An antibody at this site faces a crowd of carboxylates, interspersed with a few arginines and nonpolar side chains, and any polar group it covers must give up some of its water. The target is a bacterial antibiotic biosynthesis monooxygenase, and the site spans helices, loops and a strand. All structures and binding outcomes here are predictions, with no measurements behind them.

Target sequence: MAKRVTAVARVRARAGAEERVKRACLALVAPSRGEAGCLNYDLHQSADDPALFLFYENWESREDLERHLESKHSVQFDESTAGLLAEPEEVTFWEKLG

Starting Fv: VH: QVQLQESGPGLVKPSETLSLTCTVSGGSIKIFLIRWGWIRQPPGKGLEWIGSISSFGTTSYNPSLKSRVTISVDTSKNQFSLKMNSMTAADTAVYYCAREDYVIYGGRLDRNSLYVAYWGQGTLVTVSS VL: QSALTQPPSVSGAPGQRVAISCTGSSANIGGGNYVHWYQQLPRTAPKLLIYGNNKRPSGVPDRFSGSQSGTSASLVITGLQPEDEADYFCQSFQGSGRRLVFGTGTKVTVL

Predicted starting complex, target first:
Amino acid sequence: MAKRVTAVARVRARAGAEERVKRACLALVAPSRGEAGCLNYDLHQSADDPALFLFYENWESREDLERHLESKHSVQFDESTAGLLAEPEEVTFWEKLG
Amino acid sequence: QVQLQESGPGLVKPSETLSLTCTVSGGSIKIFLIRWGWIRQPPGKGLEWIGSISSFGTTSYNPSLKSRVTISVDTSKNQFSLKMNSMTAADTAVYYCAREDYVIYGGRLDRNSLYVAYWGQGTLVTVSS
Amino acid sequence: QSALTQPPSVSGAPGQRVAISCTGSSANIGGGNYVHWYQQLPRTAPKLLIYGNNKRPSGVPDRFSGSQSGTSASLVITGLQPEDEADYFCQSFQGSGRRLVFGTGTKVTVL
Repeated sequence: MAKRVTAVARVRARAGAEERVKRACLALVAPSRGEAGCLNYDLHQSADDPALFLFYENWESREDLERHLESKHSVQFDESTAGLLAEPEEVTFWEKLG
Repeated sequence: QVQLQESGPGLVKPSETLSLTCTVSGGSIKIFLIRWGWIRQPPGKGLEWIGSISSFGTTSYNPSLKSRVTISVDTSKNQFSLKMNSMTAADTAVYYCAREDYVIYGGRLDRNSLYVAYWGQGTLVTVSS
Repeated sequence: QSALTQPPSVSGAPGQRVAISCTGSSANIGGGNYVHWYQQLPRTAPKLLIYGNNKRPSGVPDRFSGSQSGTSASLVITGLQPEDEADYFCQSFQGSGRRLVFGTGTKVTVL
């Protein structure tokens, strides 16, 4: 049985690019929710920093998550945000304990 | 400890198809967030990335070669392969198989970070009539 | 037709410092894309030298260092030694982080 995985992705826009990055992040939500193995895909904006965005995601397997990271819409996100991020997008992986 | 070894013909006739296999030893080919790639180097020249494949079959290709390249993976044999159609003299090169890793720092993955962690020894493929 | 340009050659005497540039654009080096470096000794496969702009894998001497600024990157070799005579390639990305692109290559000659 495949083991479920939680992913947390952190995206920080450069000064002046906040709205463009927000739109690019929002564009990921519907296609990602439609992927096989996606349990949830939720976009957040930091309460304290309007340039910081966070995805909270749960996937049926690591294989499903890896397929998502290589999907057409993920590639389009990378291309549309090229030059707009203050730092590289960070992804961390978690196992739900409770 | 992971080792990559190319195998296949060293001589290919023009217009024919090149078929190379990379055998992975010292570890499984089925690893989370690892891509398996092919890179070539014409004699005396630089490096050209051909493409890569994940362990579950997702490919990425160099757009200039995409129309004639297929990369596949066979996890049961711990191998991945390159097929390149319509070979010409310009395709004469040393072909390397490769393992591509992401930069991971403190448990965090940086998305735009793939690098070639391990290279095969390379195999010379000559296209000659 | 690499998007990443390196000088064709650099040279130095033993003990000297040499620097190798890797010049790109916002579509490859700039904007959060990493630069990696490979050393290729004569008649051998390349091997990883620097990754993540400035990180050395185990076994690579600290006389090798990398940096990135704007749309360019640099590999510096201090205390140049005869065994450093090799070809050096930078690598970054074309478009997405899954399309690797290599620099044009630099031959380092030790005088």

Binder residues carry H: or L: for the heavy or light chain, and target residues have no prefix. Numbering runs sequentially along each chain. Each variant is made from and compared with the reference, the best design so far, which is initially the starting Fv.

L:R98K, in CDR-L3, is disfavored by the calculation. Lysine keeps the salt bridge to D78 and the hydrogen bond to the L69 backbone, but rests against V75 instead of E70. Elsewhere, H:F56 loses R67 while L:S96 gains E79. Positive charge alone seems insufficient here, and the broader arginine stays.

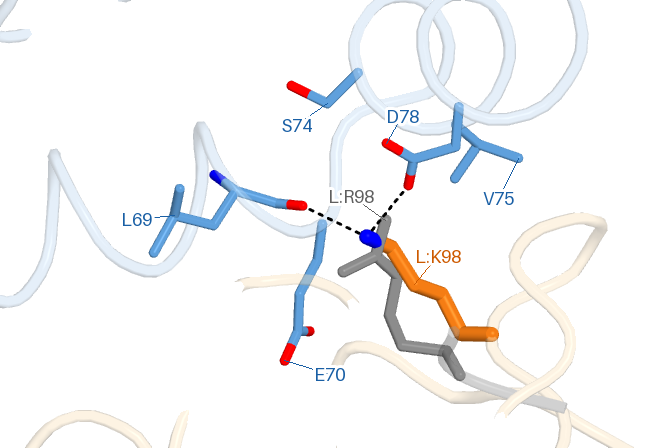
L:R98K beside L69, E70, V75 and D78, with the old side chain gray, the new one orange and target residues blue. Each close-up shows one of several predicted models, with close polar atoms joined by dashes; the text goes by what most predictions agree on, which may be fewer bonds.

H:T58K, in CDR-H2, is predicted to impair binding. Threonine lies against the helix residue E70, whereas the lysine cannot be placed reliably, so its contacts offer no explanation. Threonine is retained.

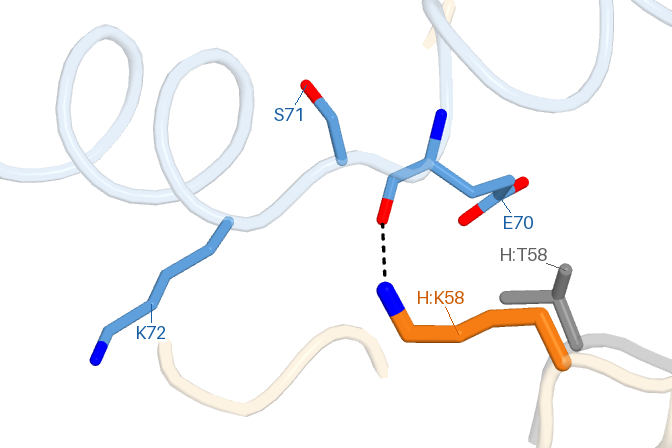
H:T58K with E70, S71 and K72.

With H:R111F in CDR-H3, predicted binding is weaker. Phenylalanine preserves the backbone pairing with E89 and the packing against L69 and E89, but gives up the salt bridges to D78 and E89 and the hydrogen bond to the L69 backbone. The rigid ring apparently does not repay those losses, and it is dropped.

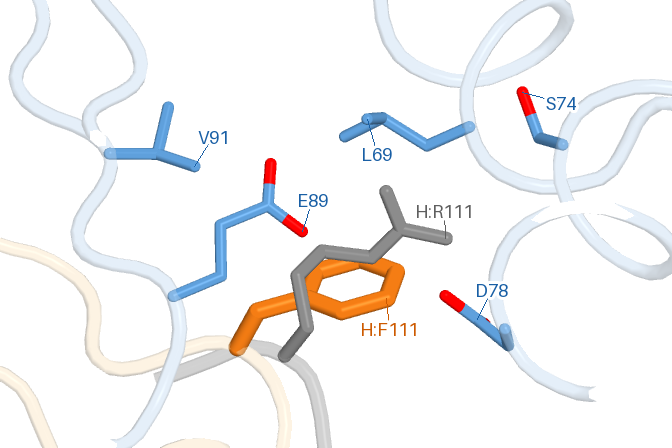
H:R111F among L69, D78, E89 and V91.

H:D110I, also in CDR-H3, is predicted to improve binding greatly. Aspartate touches only P88, while isoleucine covers both P88 and E90, and H:N112 gains a hydrogen bond to D78. The likely benefit is twofold: a negative charge leaves the vicinity of E89 and E90, and a branched hydrocarbon meets the proline ring and the glutamate's methylenes. This variant becomes the reference.

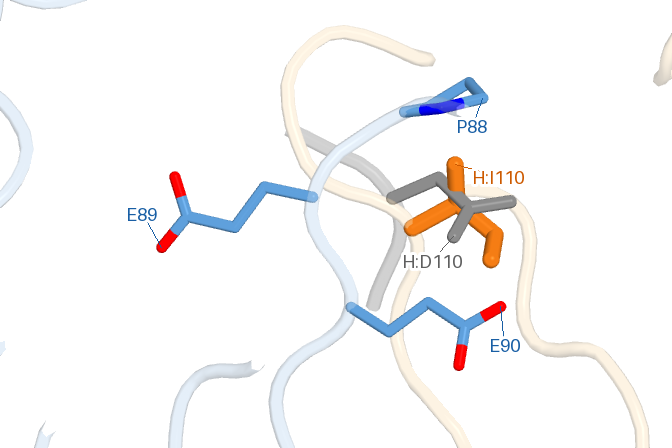
H:D110I next to P88, E89 and E90.

The combination of H:F32E, H:F56D, H:S60Y and H:R108N is strongly disfavored by the calculation. In CDR-H1, H:E32 forms a salt bridge with R62, but loses L65 and F93 and sits near the like charge of E66. H:D56 abandons the ring's packing against E63 and E66, and H:N108 reduces the E90 salt bridge to a hydrogen bond. H:Y60 adds a hydrogen bond to E70. Trading aromatics for acids beside an acidic helix is a plausible cause, though no change is isolated. None is kept.

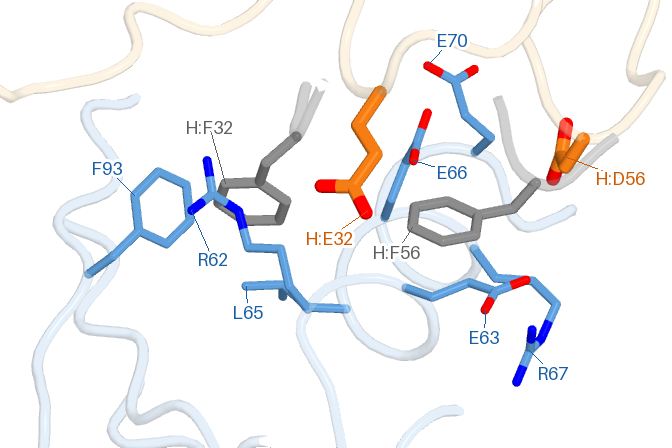
H:F32E and H:F56D with R62, E63, E66, R67 and F93.

L:S96D, in CDR-L3, leaves predicted binding about the same. Aspartate keeps the V75 contact and reaches E79, where added packing may be offset by repulsion. The reference stands.

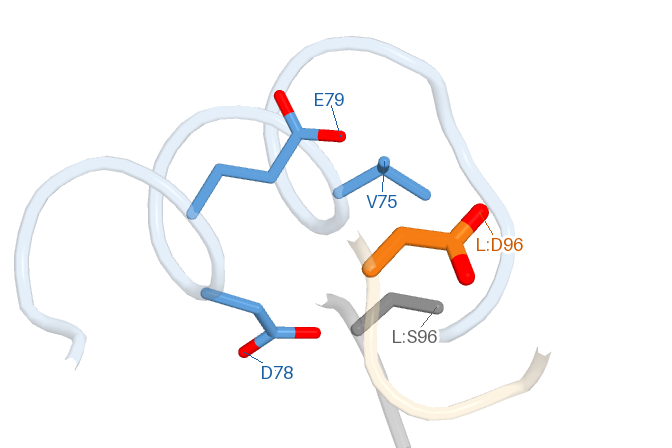
L:S96D near V75, D78 and E79.

Predicted binding is much weaker with H:L33I, H:S60D, H:R108Y and L:S96G together. H:I33 holds its backbone hydrogen bond to E66 but loses F93, and H:Y108 lies along E90 and T92 without arginine's salt bridge. L:G96 gives up V75, while H:D60 adds negative charge without finding a partner. Any of these could contribute, and all are discarded.

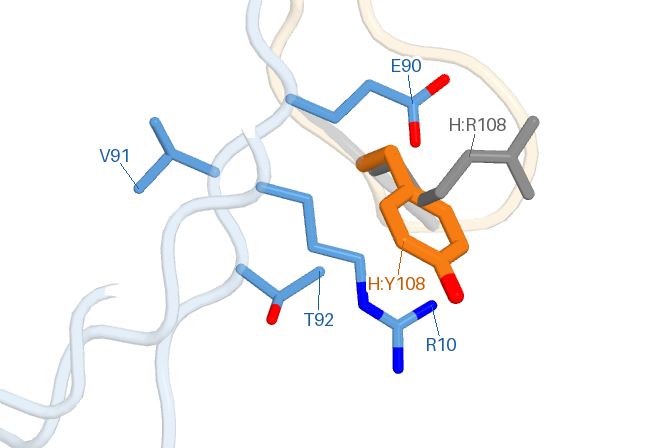
H:R108Y with R10, E90, V91 and T92.

The calculation favors H:S55R in CDR-H2. Serine has no lasting contact, whereas arginine stretches along E66 and forms a salt bridge with it. Nearby H:F56 regains R67, although some contacts elsewhere fade. Reaching a helix carboxylate with a complementary charge probably explains the gain, and the change joins the reference.

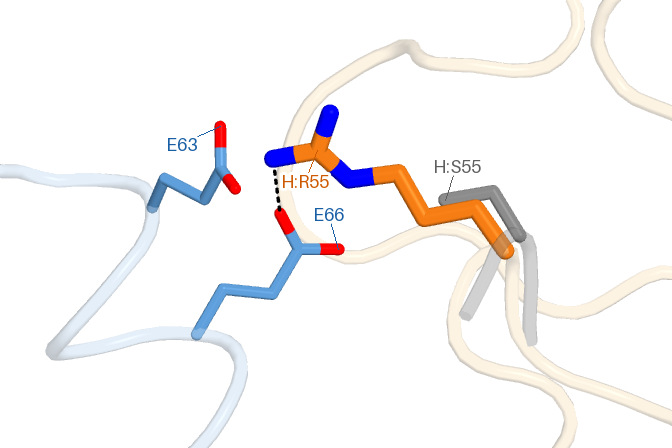
H:S55R beside E63 and E66, with the old binder superposed on the new pose.

Pairing H:R35K with L:G32L makes little difference to predicted binding. Lysine maintains the CDR-H1 salt bridge to E70. In CDR-L1, leucine settles against A86, E87 and P88, where glycine only grazes R14 and P88. The extra contact brings the pair no net advantage, and neither change is adopted.

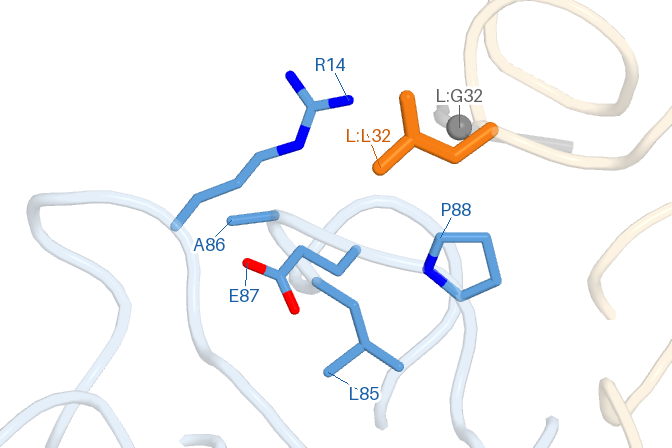
L:G32L with R14, A86, E87 and P88.

L:N33Y, in CDR-L1, is roughly neutral in the calculation. Asparagine does not engage the target steadily, and even tyrosine only brushes A82, which suggests a peripheral position. Asparagine remains.

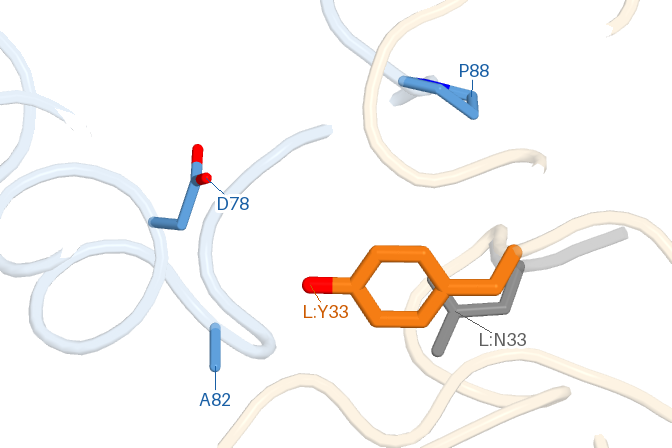
L:N33Y near D78, A82 and P88.

With H:L109I and L:G95L, predicted binding hardly moves. H:I109 keeps the backbone pairing with V91 and the contact with F93, but no longer packs against V91. In CDR-L3, L:L95 reaches D78, where glycine merely skims A82. The effects may be small or may cancel, and the reference is unchanged.

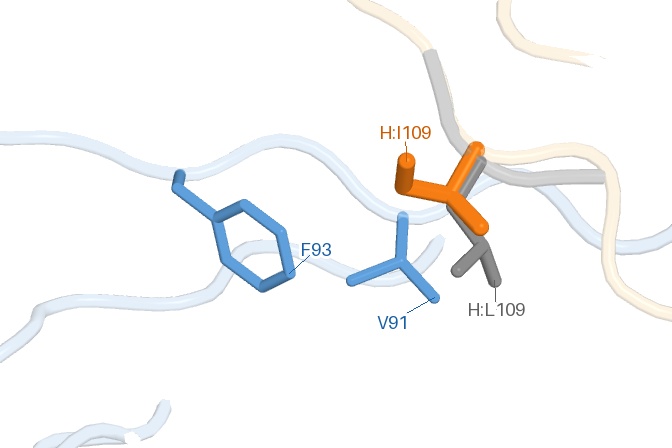
H:L109I with V91 and F93.

Together, H:I34F, H:S54D, L:S96Y and L:R98K are predicted to impair binding severely. H:F34 finds no stable contact, and nearby H:F32 comes away from R62, E66 and F93, perhaps because the added bulk distorts CDR-H1. H:D54 sets a carboxylate against E70, and L:Y96 keeps E79 but loses D78. L:K98 bridges E70 and D78 but lets go of V75 and the L69 backbone. The costs cannot be separated, and the set is rejected.

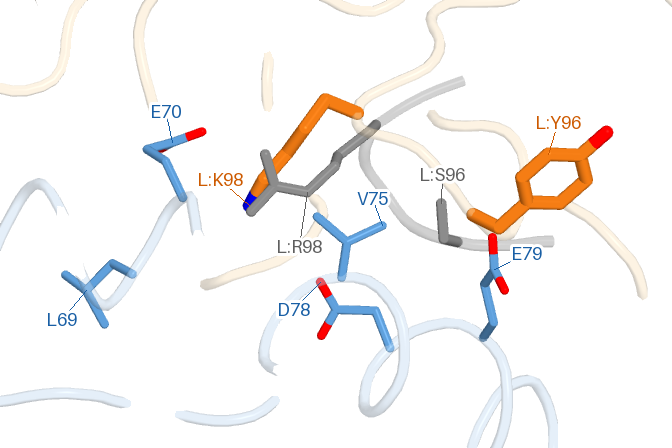
L:R98K and L:S96Y among L69, E70, V75, D78 and E79.

H:T58V with H:Y102I is neither favored nor disfavored by the calculation. Valine, similar in shape to threonine, still rests on E70 but loses the hydrogen bond to its backbone, while H:S54 gains one to E70. H:I102 sheds only a glancing E70 contact. Both hydroxyls appear dispensable in this setting, but the reference stays as it is.

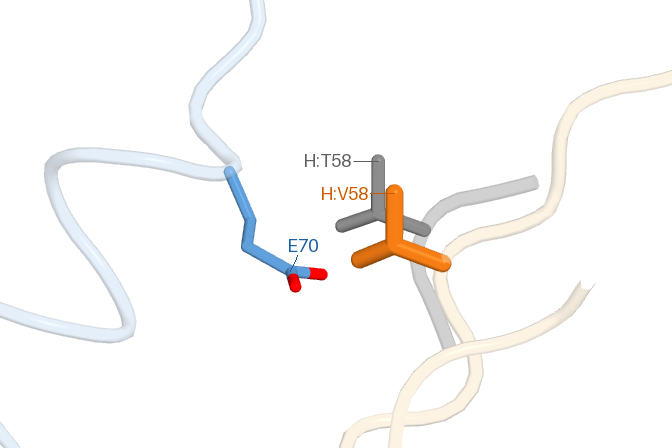
H:T58V beside E70.

L:G95L alone has no clear effect on predicted binding. Leucine replaces a faint touch on A82 with packing against D78 and A82. This added surface is apparently not enough by itself, and the variant is set aside.

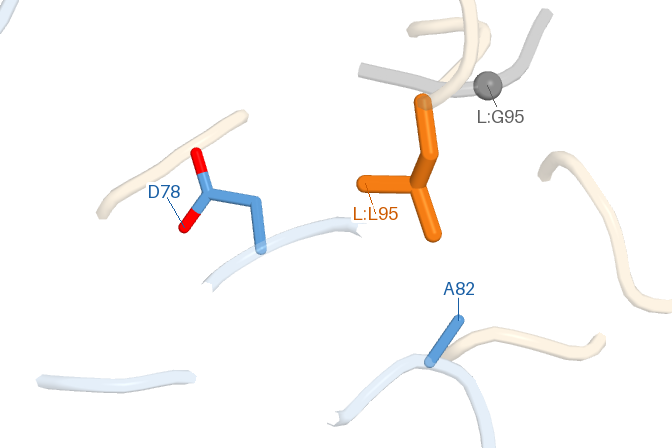
L:G95L with D78 and A82, the old binder overlaid on the new pose.

Predicted binding holds level with L:G30D in CDR-L1. Glycine's backbone hydrogen bond to R14 disappears, and aspartate only skirts R14 and G83, forming no salt bridge. This edge of the site seems to contribute little, and glycine is kept.

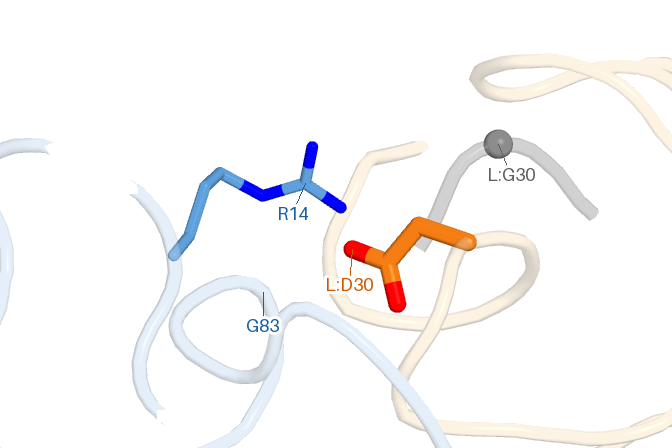
L:G30D near R14 and G83.

H:R111L with H:N112G makes predicted binding stronger. Leucine retains the backbone pairing with E89 and the packing against E89 and V91, despite losing the D78 salt bridge. Glycine drops a marginal D78 contact, and H:S54 and H:T58 gain hydrogen bonds to E70. Arginine is therefore not essential at H:111. Leucine may fit better than phenylalanine, or glycine may relax the loop, but the changes come together and the background now includes H:I110 and H:R55. Both enter the reference.

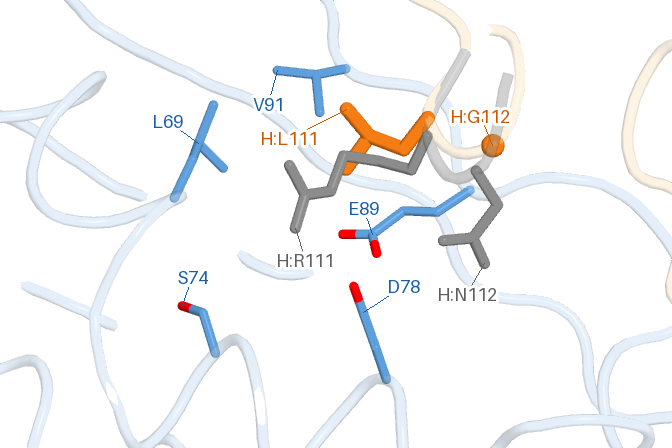
H:R111L and H:N112G with L69, D78, E89 and V91.

The set H:I104F, H:G107D, L:Y34P and L:G95L is predicted to improve binding. In CDR-H3, H:F104 reaches F93, where isoleucine has no steady contact, while H:D107, like glycine, only grazes V91 and T92. L:P34 surrenders most of tyrosine's contact with P88, and L:L95 again meets D78 and A82. The new aromatic pairing is an attractive explanation, since L:G95L alone is neutral in an earlier reference, but no variant isolates it. All four changes are carried forward.

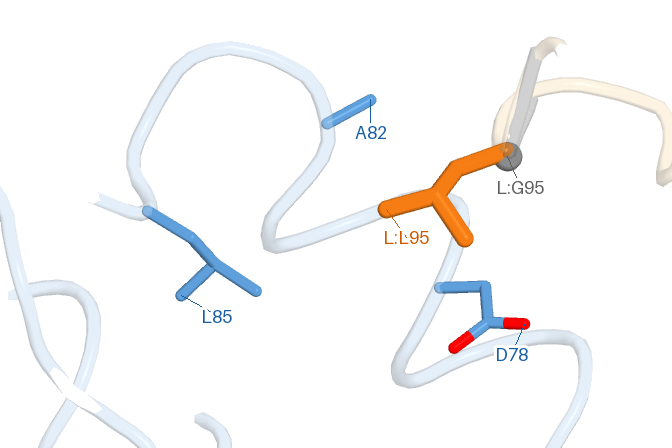
L:G95L beside D78, A82 and L85.

This variant is the best overall, with predicted binding much stronger than that of the starting Fv and a confidently modelled interface. It carries H:S55R, H:I104F, H:G107D, H:D110I, H:R111L, H:N112G, L:Y34P and L:G95L.

Final Fv: VH: QVQLQESGPGLVKPSETLSLTCTVSGGSIKIFLIRWGWIRQPPGKGLEWIGSISRFGTTSYNPSLKSRVTISVDTSKNQFSLKMNSMTAADTAVYYCAREDYVFYGDRLILGSLYVAYWGQGTLVTVSS VL: QSALTQPPSVSGAPGQRVAISCTGSSANIGGGNPVHWYQQLPRTAPKLLIYGNNKRPSGVPDRFSGSQSGTSASLVITGLQPEDEADYFCQSFQLSGRRLVFGTGTKVTVL

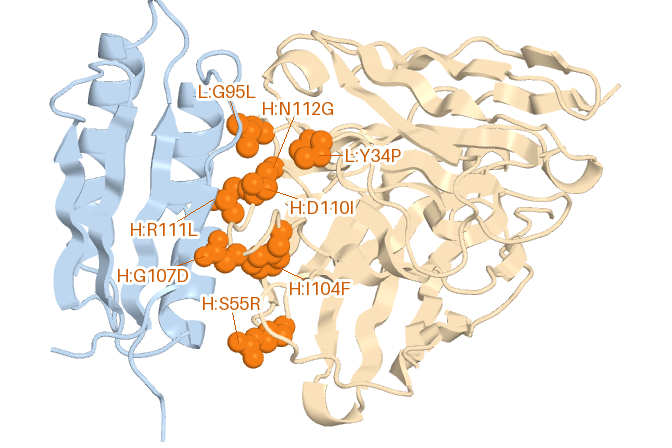
The whole final complex, with the target pale blue, the binder pale orange and side chains that differ from the start as orange spheres.

The predictions favor a binder that lays a nonpolar stretch of CDR-H3 along P88 to F93. H:109 and H:111 pair their backbones with V91 and E89, and isoleucine in place of aspartate at H:110 gives the largest predicted gain. Leucine at H:111 and an aromatic at H:104 are favored as parts of combinations. On the helix, phenylalanines at H:32 and H:56 cover R62, E63, E66 and R67.

Around this packing, the predictions favor positive charges that meet particular carboxylates: arginine at H:55 for E66, at H:108 for E90 and at L:98 for D78, with arginine or lysine at H:35 for E70. Single changes support H:R55 and L:R98, while the others rest on contacts and combined variants. Small neutral side chains at H:54 and H:58 appear to suit the space beside E70.

The calculation argues against lysine at H:58 or L:98 and phenylalanine at H:111, and against combinations that place acids at H:32, H:54 or H:56 or strip packing from F93. Extra light-chain bulk at the rim offers little predicted benefit on its own.